User: The target is FAD assembly factor SdhE from Rhodobacterales.

Target sequence: MTELHEHRIKRLKMRSMRRGIKEMDLILQHFAERQLDGMDDAGLGQYDAMLNENDHDLYQWVTGQVAPPEPYAALIAAIRNDLPGHHV

Starting antibody Fv, numbered sequentially along each chain: VH: QVQLVQSGAEVKKPGSSVKVSCKASGGSIRGYATHWVRQAPGQGLEWMGEILPLLDYTDYNQRFKGRVTITADESTSTAYMELSSLRSEDTAVYYCARRPDDSSGDQLSIWGQGTLVTVSS VL: DIVMTQTPLSLSVTPGQPASISCRSSQSLRFNPNRTYLHWYLQKPGQSPQLLIYEVSNRESGVPDRFSGSGSGTDFTLKISRVEAEDVGVYYCMQNVQAPYTFGQGTKLEIK

In silico complex, binder last:
């Protein structure tokens, strides 16, 4: 039996809150609260897999310091696009 | 390695404001939370608040009741803490602090040199 | 607010002897998934605070191995196996599990 969609979203929101560094907690909470409810099962599965990655690596990807690996490229781009911008 | 360099000591009158700067030399402030901590003479350490510019996020210790404003200028890699309606008990050394670039945890291991603010009539 | 209580507030130690500092929090500093947000700082005379131990027991880079941390939940201990003259200063425990982040009152360590 697969996990119910709503239960999966709740679990992933909880996992996003406590990553180990404050900046990643804040970045992922910001994304999760705004975007997870609208993601399909494939996207949630990829998000679930991404949350298993090392926090330092995630931080470098979401801040643009290092290019994300291929499986996460679109997801990291979505997270970065969700960040509040200082638009010119 | 990033260093935090703070503005110089200030002498202020009660009721005025002070704005202390904290420059992140050798790095960026956009993706890192900058914290402000103060220490009155002979006293312990008191967390005042933080800013994470990437998210337009600030958080303040409610003990200051809206007298503290923390801002950042990303173009100069400088964070600021402004304390208004100064009282004599605001006499303290004010520190900024943050985690290192390569840290996997939340430890505040990079500290500025401190800025003495003296409030006297 | 989480109250952090240190004991003793002052400690005088003969060089080469051990020292132990206790920190107690009013609430658990553990958060899921089993991380504990308790840190120890040393402030040497005239200096900014310096991190010694993060997350209970992890020594910061460059901190001598005579410093060790232990504890869980609400009770934590910093130990110095052999106190040296350079260890003088004020020791603070600190929590950052929830804002406002709070420090203990400090423990002043002096050499006899």
């Amino acid at each position: 039996m697969t996990e119910l969609h709503e239960h999966r979203i709740k679990r992933l929101k909880m996992r996003s809150m406590r990553r180990g560094i404050k900046e990643m907690d804040l970045i992922l909470q910001h994304f999760a609260e705004r975007q997870l409810d609208g993601m399909d099962d494939a996207g949630l599965g990829q998000y679930d897999a991404m949350l298993n990655e090392n926090d330092h690596d995630l931080y470098q990807w979401v801040t643009g310091q290092v290019a994300p690996p291929e499986p996460y490229a679109a997801l990291i781009a979505a997270i970065r696009n969700d960040l509040p911008g200082h638009h010119v | 390695q990033v260093q935090l360099v703070q503005s110089g000591a200030e002498v202020k009158k009660p009721g005025s404001s002070v704005k202390v700067s904290c420059k992140a030399s050798g790095g960026s402030i956009r993706g890192y939370a900058t914290h402000w901590v103060r220490q009155a003479p002979g006293q312990g350490l008191e967390w005042m608040g933080e800013i994470l510019p990437l998210l337009d996020y600030t958080d303040y210790n409610q003990r200051f009741k809206g007298r503290v404003t923390i801002t950042a200028d990303e173009s100069t890699s400088t964070a600021y803490m402004e304390l208004s309606s100064l009282r004599s008990e605001d006499t303290a050394v004010y520190y900024c602090a943050r985690r290192p670039d390569d840290s996997s945890g939340d430890q505040l291991s990079i500290w500025g040199q401190g800025t003495l603010v003296t409030v006297s009539s | 607010d989480i109250v952090m209580t240190q004991t003793p507030l002052s400690l005088s130690v003969t060089p080469g002897q051990p020292a132990s500092i206790s920190c107690r929090s009013s609430q658990s500093l553990r958060f899921n998934p089993n991380r504990t947000y308790l840190h120890w700082y040393l402030q040497k005379p005239g200096q900014s605070p310096q991190l010694l131990i993060y997350e209970v027991s992890n020594r910061e880079s460059g901190v001598p191995d005579r410093f060790s941390g232990s504890g869980s939940g609400t009770d934590f201990t910093l130990k110095i196996s052999r106190v040296e003259a350079e260890d003088v200063g004020v020791y603070y425990c600190m929590q950052n599990v929830q804002a406002p982040y709070t420090f203990g009152q400090g423990t002043k360590l002096e050499i006899k």

All structures and binding effects here are computed, not measured.

The first step pairs VH D56G with VH R99S. What happens?

Expert: VH Asp56 only grazes target Pro84, while VH Arg99 rests against target Ile21 and forms a salt bridge with Glu23. The variant is predicted to bind far worse, with no reliable pose. Losing the positive partner for Glu23 is a plausible cause, though the edits are not separated.

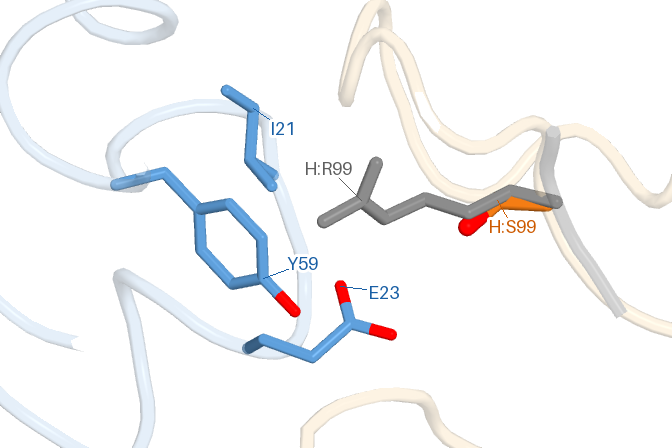
VH R99S beside target Ile21, Glu23 and Tyr59, with the old side chain gray, the new one orange and target residues blue. The close-ups each come from a single predicted structure, whose polar contacts are dashed; the text goes by what most predictions agree on, which may be fewer bonds.

User: What about VH L55S with VH D56Y?

Expert: VH Leu55 lies against target Leu26, Ile27 and His30, and Asp56 brushes target Pro84. Predicted affinity falls sharply, and the binder's placement is uncertain. A small, polar serine probably covers this largely hydrophobic patch poorly, although the tyrosine may also contribute.

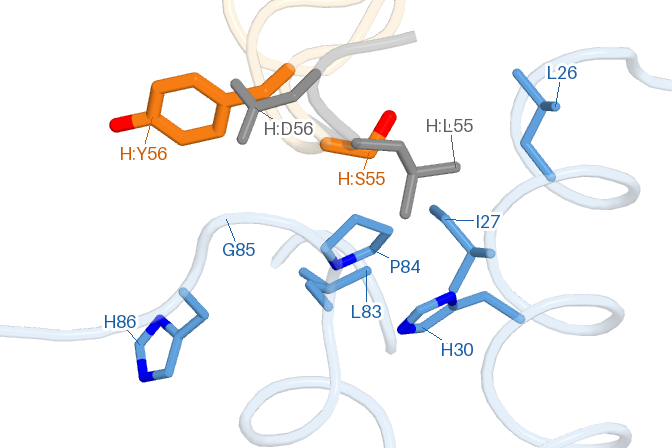
VH L55S and D56Y near target Leu26, Ile27, His30 and Pro84.

User: And VH D106L alone?

Expert: VH Asp106 touches target Ile21 and Lys22 and hydrogen-bonds to the Lys22 backbone, but sits near the like charge of target Glu23. With leucine, predicted binding is far worse. No dependable pose emerges. In this design, the polar contact seems to be worth more than any relief from repulsion.

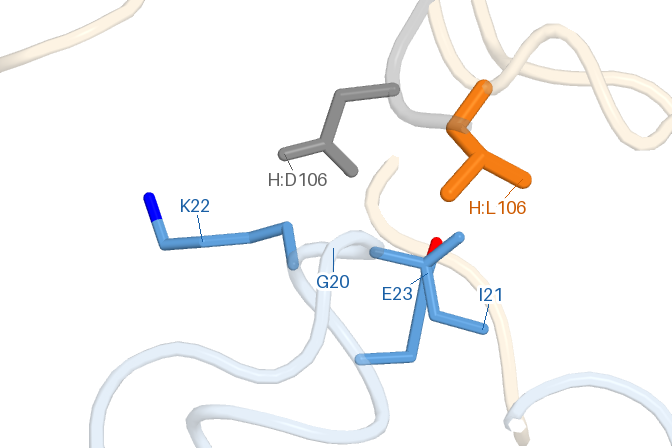
VH D106L laid onto the earlier design's pose, with target Gly20, Ile21, Lys22 and Glu23.

User: How do VH A33Y and VH D106Y fare together?

Expert: VH Ala33 hydrogen-bonds through its backbone to target Glu23, and VH Asp106 contacts target Ile21 and Lys22. The pair brings a large fall in predicted affinity and leaves the pose unresolved. Two added rings may crowd this area, and the aspartate's hydrogen bond is presumably lost again.

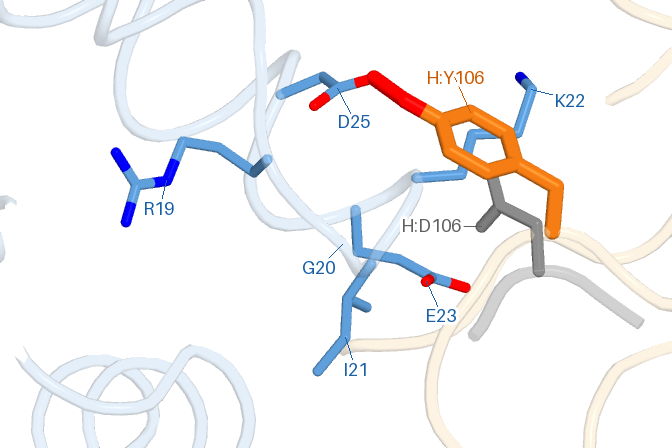
VH D106Y beside target Arg19 through Glu23 and Asp25.

User: What follows from VH P53Q with VH Y57V?

Expert: VH Pro53 has only a glancing contact with target His86, while VH Tyr57 leans on target Leu26. This variant is predicted to bind far worse. Its contacts cannot be assigned reliably, but removing proline may loosen CDR-H2, and valine may be too short to reach Leu26.

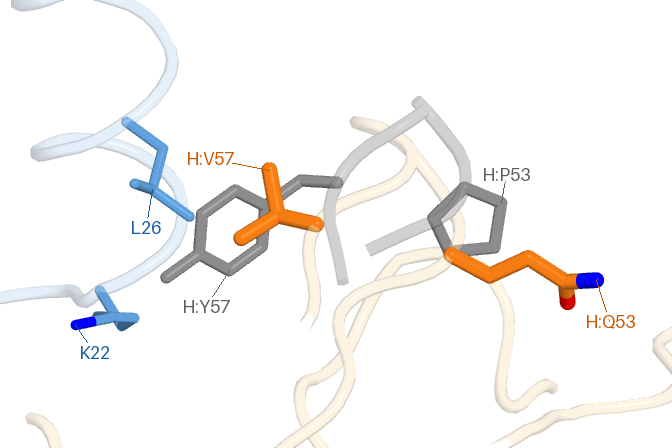
VH Y57V and P53Q, with target Lys22 and Leu26.

User: And VH Y32F with VH G105T?

Expert: VH Tyr32 sits against target Tyr59, and VH Gly105 skims target Gly20 and Ile21. Predicted affinity is about unchanged, so the start remains the running best. Phe32 only brushes target Glu23 and Tyr59, while Thr105 keeps the glycine's light contacts. Both positions appear to allow some variation.

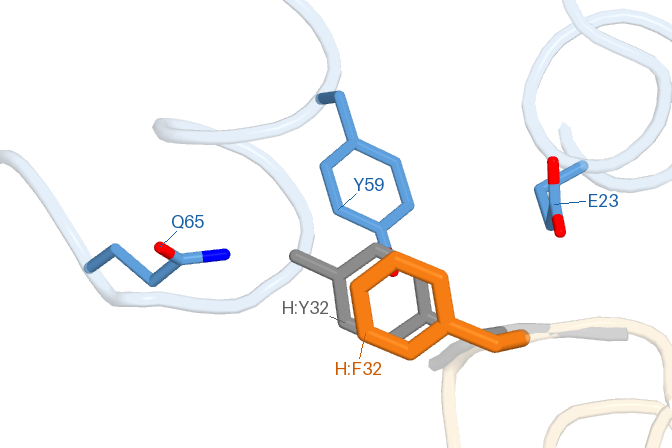
VH Y32F near target Glu23, Tyr59 and Gln65.

User: What does VH A33Y do by itself?

Expert: VH Ala33 contributes its backbone hydrogen bond to target Glu23. With tyrosine there, predicted affinity falls, though less than when D106Y accompanies it. The bond survives, Tyr33 presses against target Lys22 and Glu23, and VH Leu55 gains contact with target Leu83. These contacts do not explain the loss; strain from fitting the ring is one possibility.

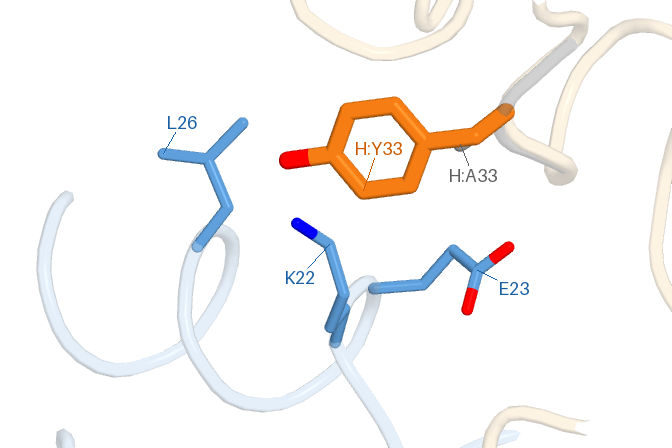
VH A33Y beside target Lys22, Glu23 and Leu26.

User: How about VH L55A?

Expert: This trims the leucine that covers target Leu26, Ile27 and His30. The design is predicted to bind worse, and its pose is uncertain. As a lone edit, it shows that the predictions favor leucine here, probably because alanine cannot bury as much hydrophobic surface.

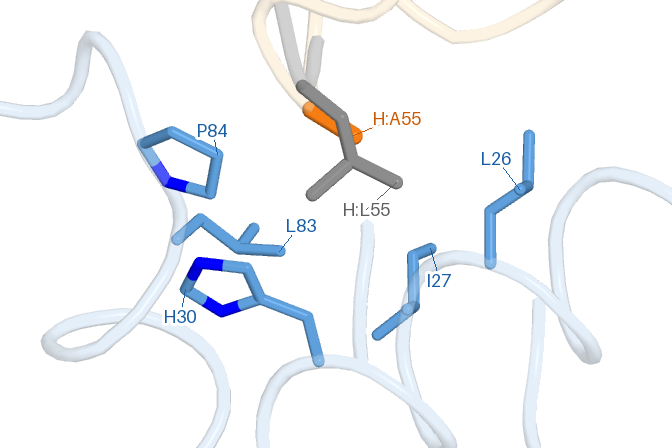
VH L55A with target Leu26, Ile27, His30, Leu83 and Pro84.

User: What comes of VH L52Y plus VH R99G?

Expert: VH Leu52 nestles against target Glu23 and Leu26, while VH Arg99 touches target Ile21 and pairs with Glu23. Predicted affinity drops steeply, and there is no trustworthy pose. Glycine cannot supply the salt bridge and tyrosine may overfill the leucine's space, so either could be responsible.

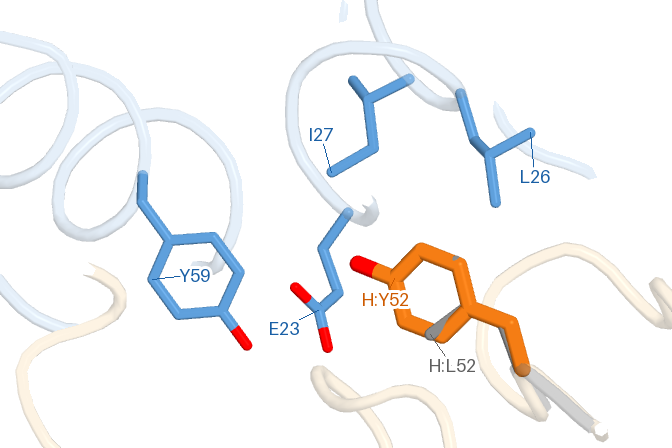
VH L52Y laid onto the earlier design's pose, with target Glu23, Leu26, Ile27 and Tyr59.

User: And VH L55I with VH R99E?

Expert: VH Leu55 meets target Leu26, Ile27 and His30, and VH Arg99 offsets the charge of target Glu23. The result is predicted to bind far worse, without a settled pose. Glutamate would likely repel Glu23, though isoleucine's different branching may matter too. Every variant lacking Arg99 fares badly, but each carries a second edit.

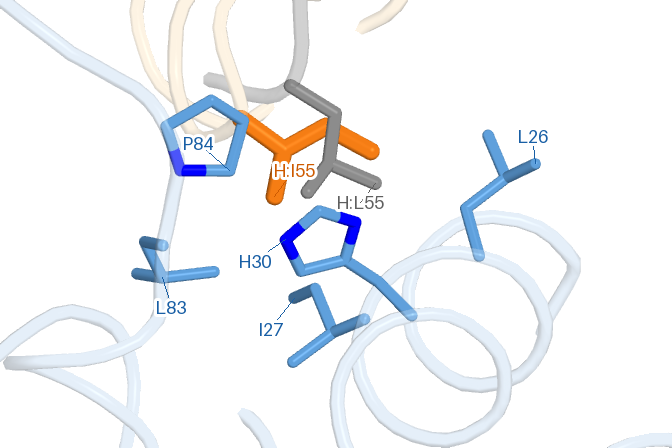
VH L55I among target Leu26, Ile27, His30, Leu83 and Pro84.

User: What happens with VH L54I and VL Y37D?

Expert: VH Leu54 contacts target Ile27 and Leu83, while VL Tyr37 just reaches target Gly20. Predicted affinity rises, and both edits enter the running best.

Ile54 keeps the leucine's contacts and adds target Thr63, and Asp37 forms a salt bridge with target Lys22. Elsewhere, VH Ala33 settles against target Glu23, VH Arg99 meets target Tyr59, and VL Arg35 hydrogen-bonds to the backbone of target Arg19. VL Tyr101 loses its hydrogen bond to Lys22. Charge pairing and a closer hydrophobic fit could each account for the gain.

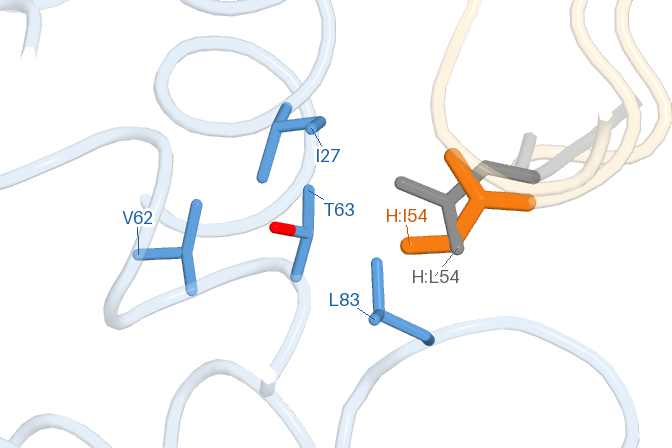
VH L54I beside target Ile27, Val62, Thr63 and Leu83.

User: On that design, what do VH D102N and VH S103H do?

Expert: VH Asp102 lightly touches target His56, to which VH Ser103 makes a backbone hydrogen bond. Predicted binding stays about level, and neither edit is kept. Asn102 hydrogen-bonds to target Gln60, but His103 only grazes His56 and VH Arg99 loses contact with target Tyr59. The gains and losses may cancel.

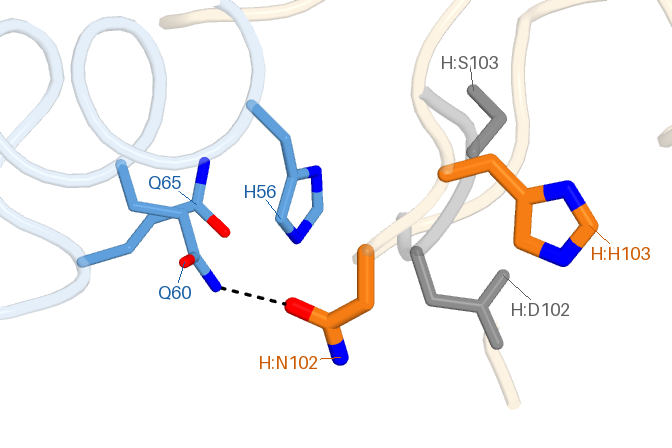
VH D102N and S103H near target His56, Gln60 and Gln65.

User: What about VH D102R with VL P33L?

Expert: VH Asp102 brushes target His56, and VL Pro33 has no lasting target contact. There is little change in predicted affinity, so the running best stands. Arg102 lies against His56, while Leu33 still makes no steady contact. Acidic, neutral and basic residues all seem tolerated at VH position 102, suggesting that its charge matters little.

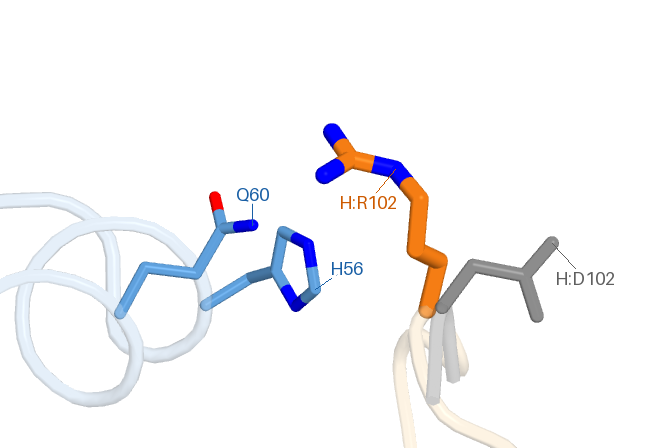
VH D102R with target His56 and Gln60.

User: And VH Q107E?

Expert: VH Gln107 makes no consistent contact with the target. The glutamate variant is predicted to bind better and becomes the running best. Glu107 rests against target Lys22, and VH Ser103 gains a hydrogen bond to target His56. VH Asp106 gives up its Lys22 contacts, and VH Arg99 no longer leans on target Tyr59. Attraction to the lysine probably outweighs the new acid's closeness to target Glu23.

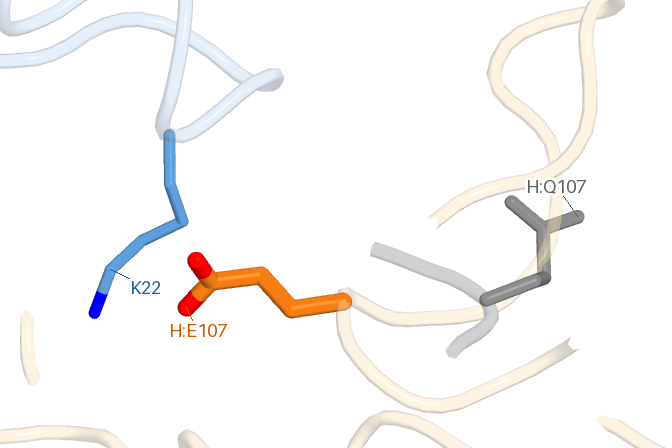
VH Q107E beside target Lys22, with the old binder laid onto the new pose.

User: How do VH D56M and VL R35I fare?

Expert: In the running best, VH Asp56 lies against target Pro84. VL Arg35 hydrogen-bonds to the backbone of target Arg19 and forms a salt bridge with target Asp25, but sits near the positive target Lys22. Predicted affinity rises, and both edits are kept.

Met56 retains the Pro84 contact, while Ile35 only skims target Arg19 and Gly20. VL Phe31 gains a backbone hydrogen bond to target Arg18 and settles onto Gly20 and Lys22. Methionine may suit the nonpolar proline better, and removing arginine may ease repulsion and make room for Phe31. Neither edit can be credited alone.

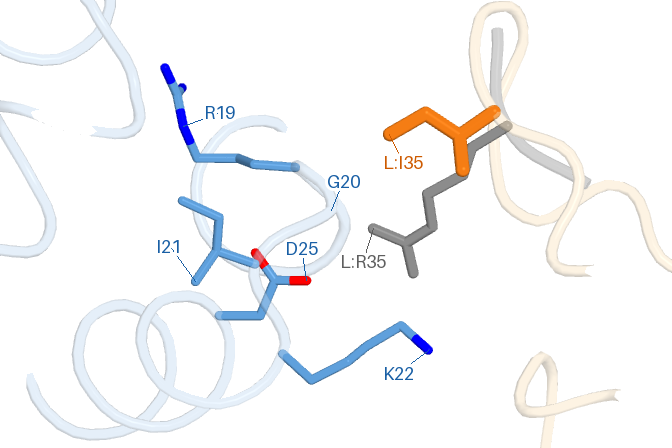
VL R35I near target Arg19, Gly20, Ile21, Lys22 and Asp25.

User: Which design is best overall?

Expert: The one carrying VH L54I, D56M and Q107E with VL R35I and Y37D. It is predicted to bind far better than the start, and its interface is modelled with confidence.

Its sequence: VH: QVQLVQSGAEVKKPGSSVKVSCKASGGSIRGYATHWVRQAPGQGLEWMGEILPILMYTDYNQRFKGRVTITADESTSTAYMELSSLRSEDTAVYYCARRPDDSSGDELSIWGQGTLVTVSS VL: DIVMTQTPLSLSVTPGQPASISCRSSQSLRFNPNITDLHWYLQKPGQSPQLLIYEVSNRESGVPDRFSGSGSGTDFTLKISRVEAEDVGVYYCMQNVQAPYTFGQGTKLEIK

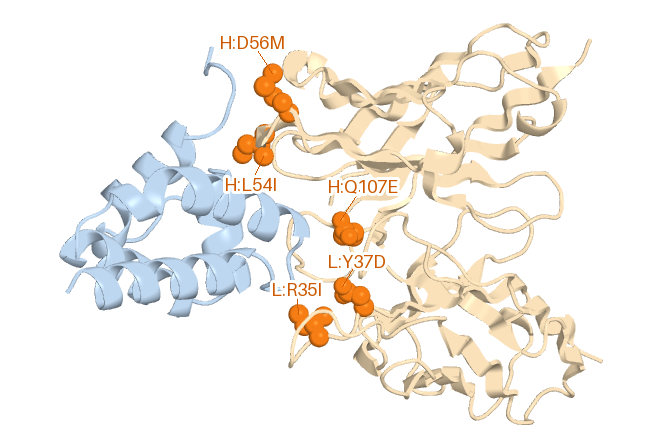
The whole final complex, with the target pale blue, the binder pale orange and side chains that differ from the start as orange spheres.

User: What does this target want from a binder?

Expert: The predictions favor opposite charges for two neighboring target residues. Lys22 takes acidic partners, forming salt bridges with VL Asp37 and VH Glu107 in the final design, while Glu23 pairs with VH Arg99 and hydrogen-bonds to the backbone of a small residue, VH Ala33.

They also favor a hydrophobic CDR-H2. VH Leu52, Ile54, Leu55 and Tyr57 together cover target Leu26, Ile27, His30, Thr63 and Leu83, with VH Met56 on target Pro84. VL Phe31 lies along the target loop around Arg18 and Gly20, and VH Tyr32 meets target Tyr59. VH positions 102, 103 and 105 appear more forgiving.

The predictions argue against a bulky ring at VH position 33, a small side chain at VH position 55, and large hydrophobic replacements for VH Asp106, at least in the starting design. On the less direct evidence of paired edits, they also favor leaving VH Leu52, Pro53, Tyr57 and especially Arg99 in place.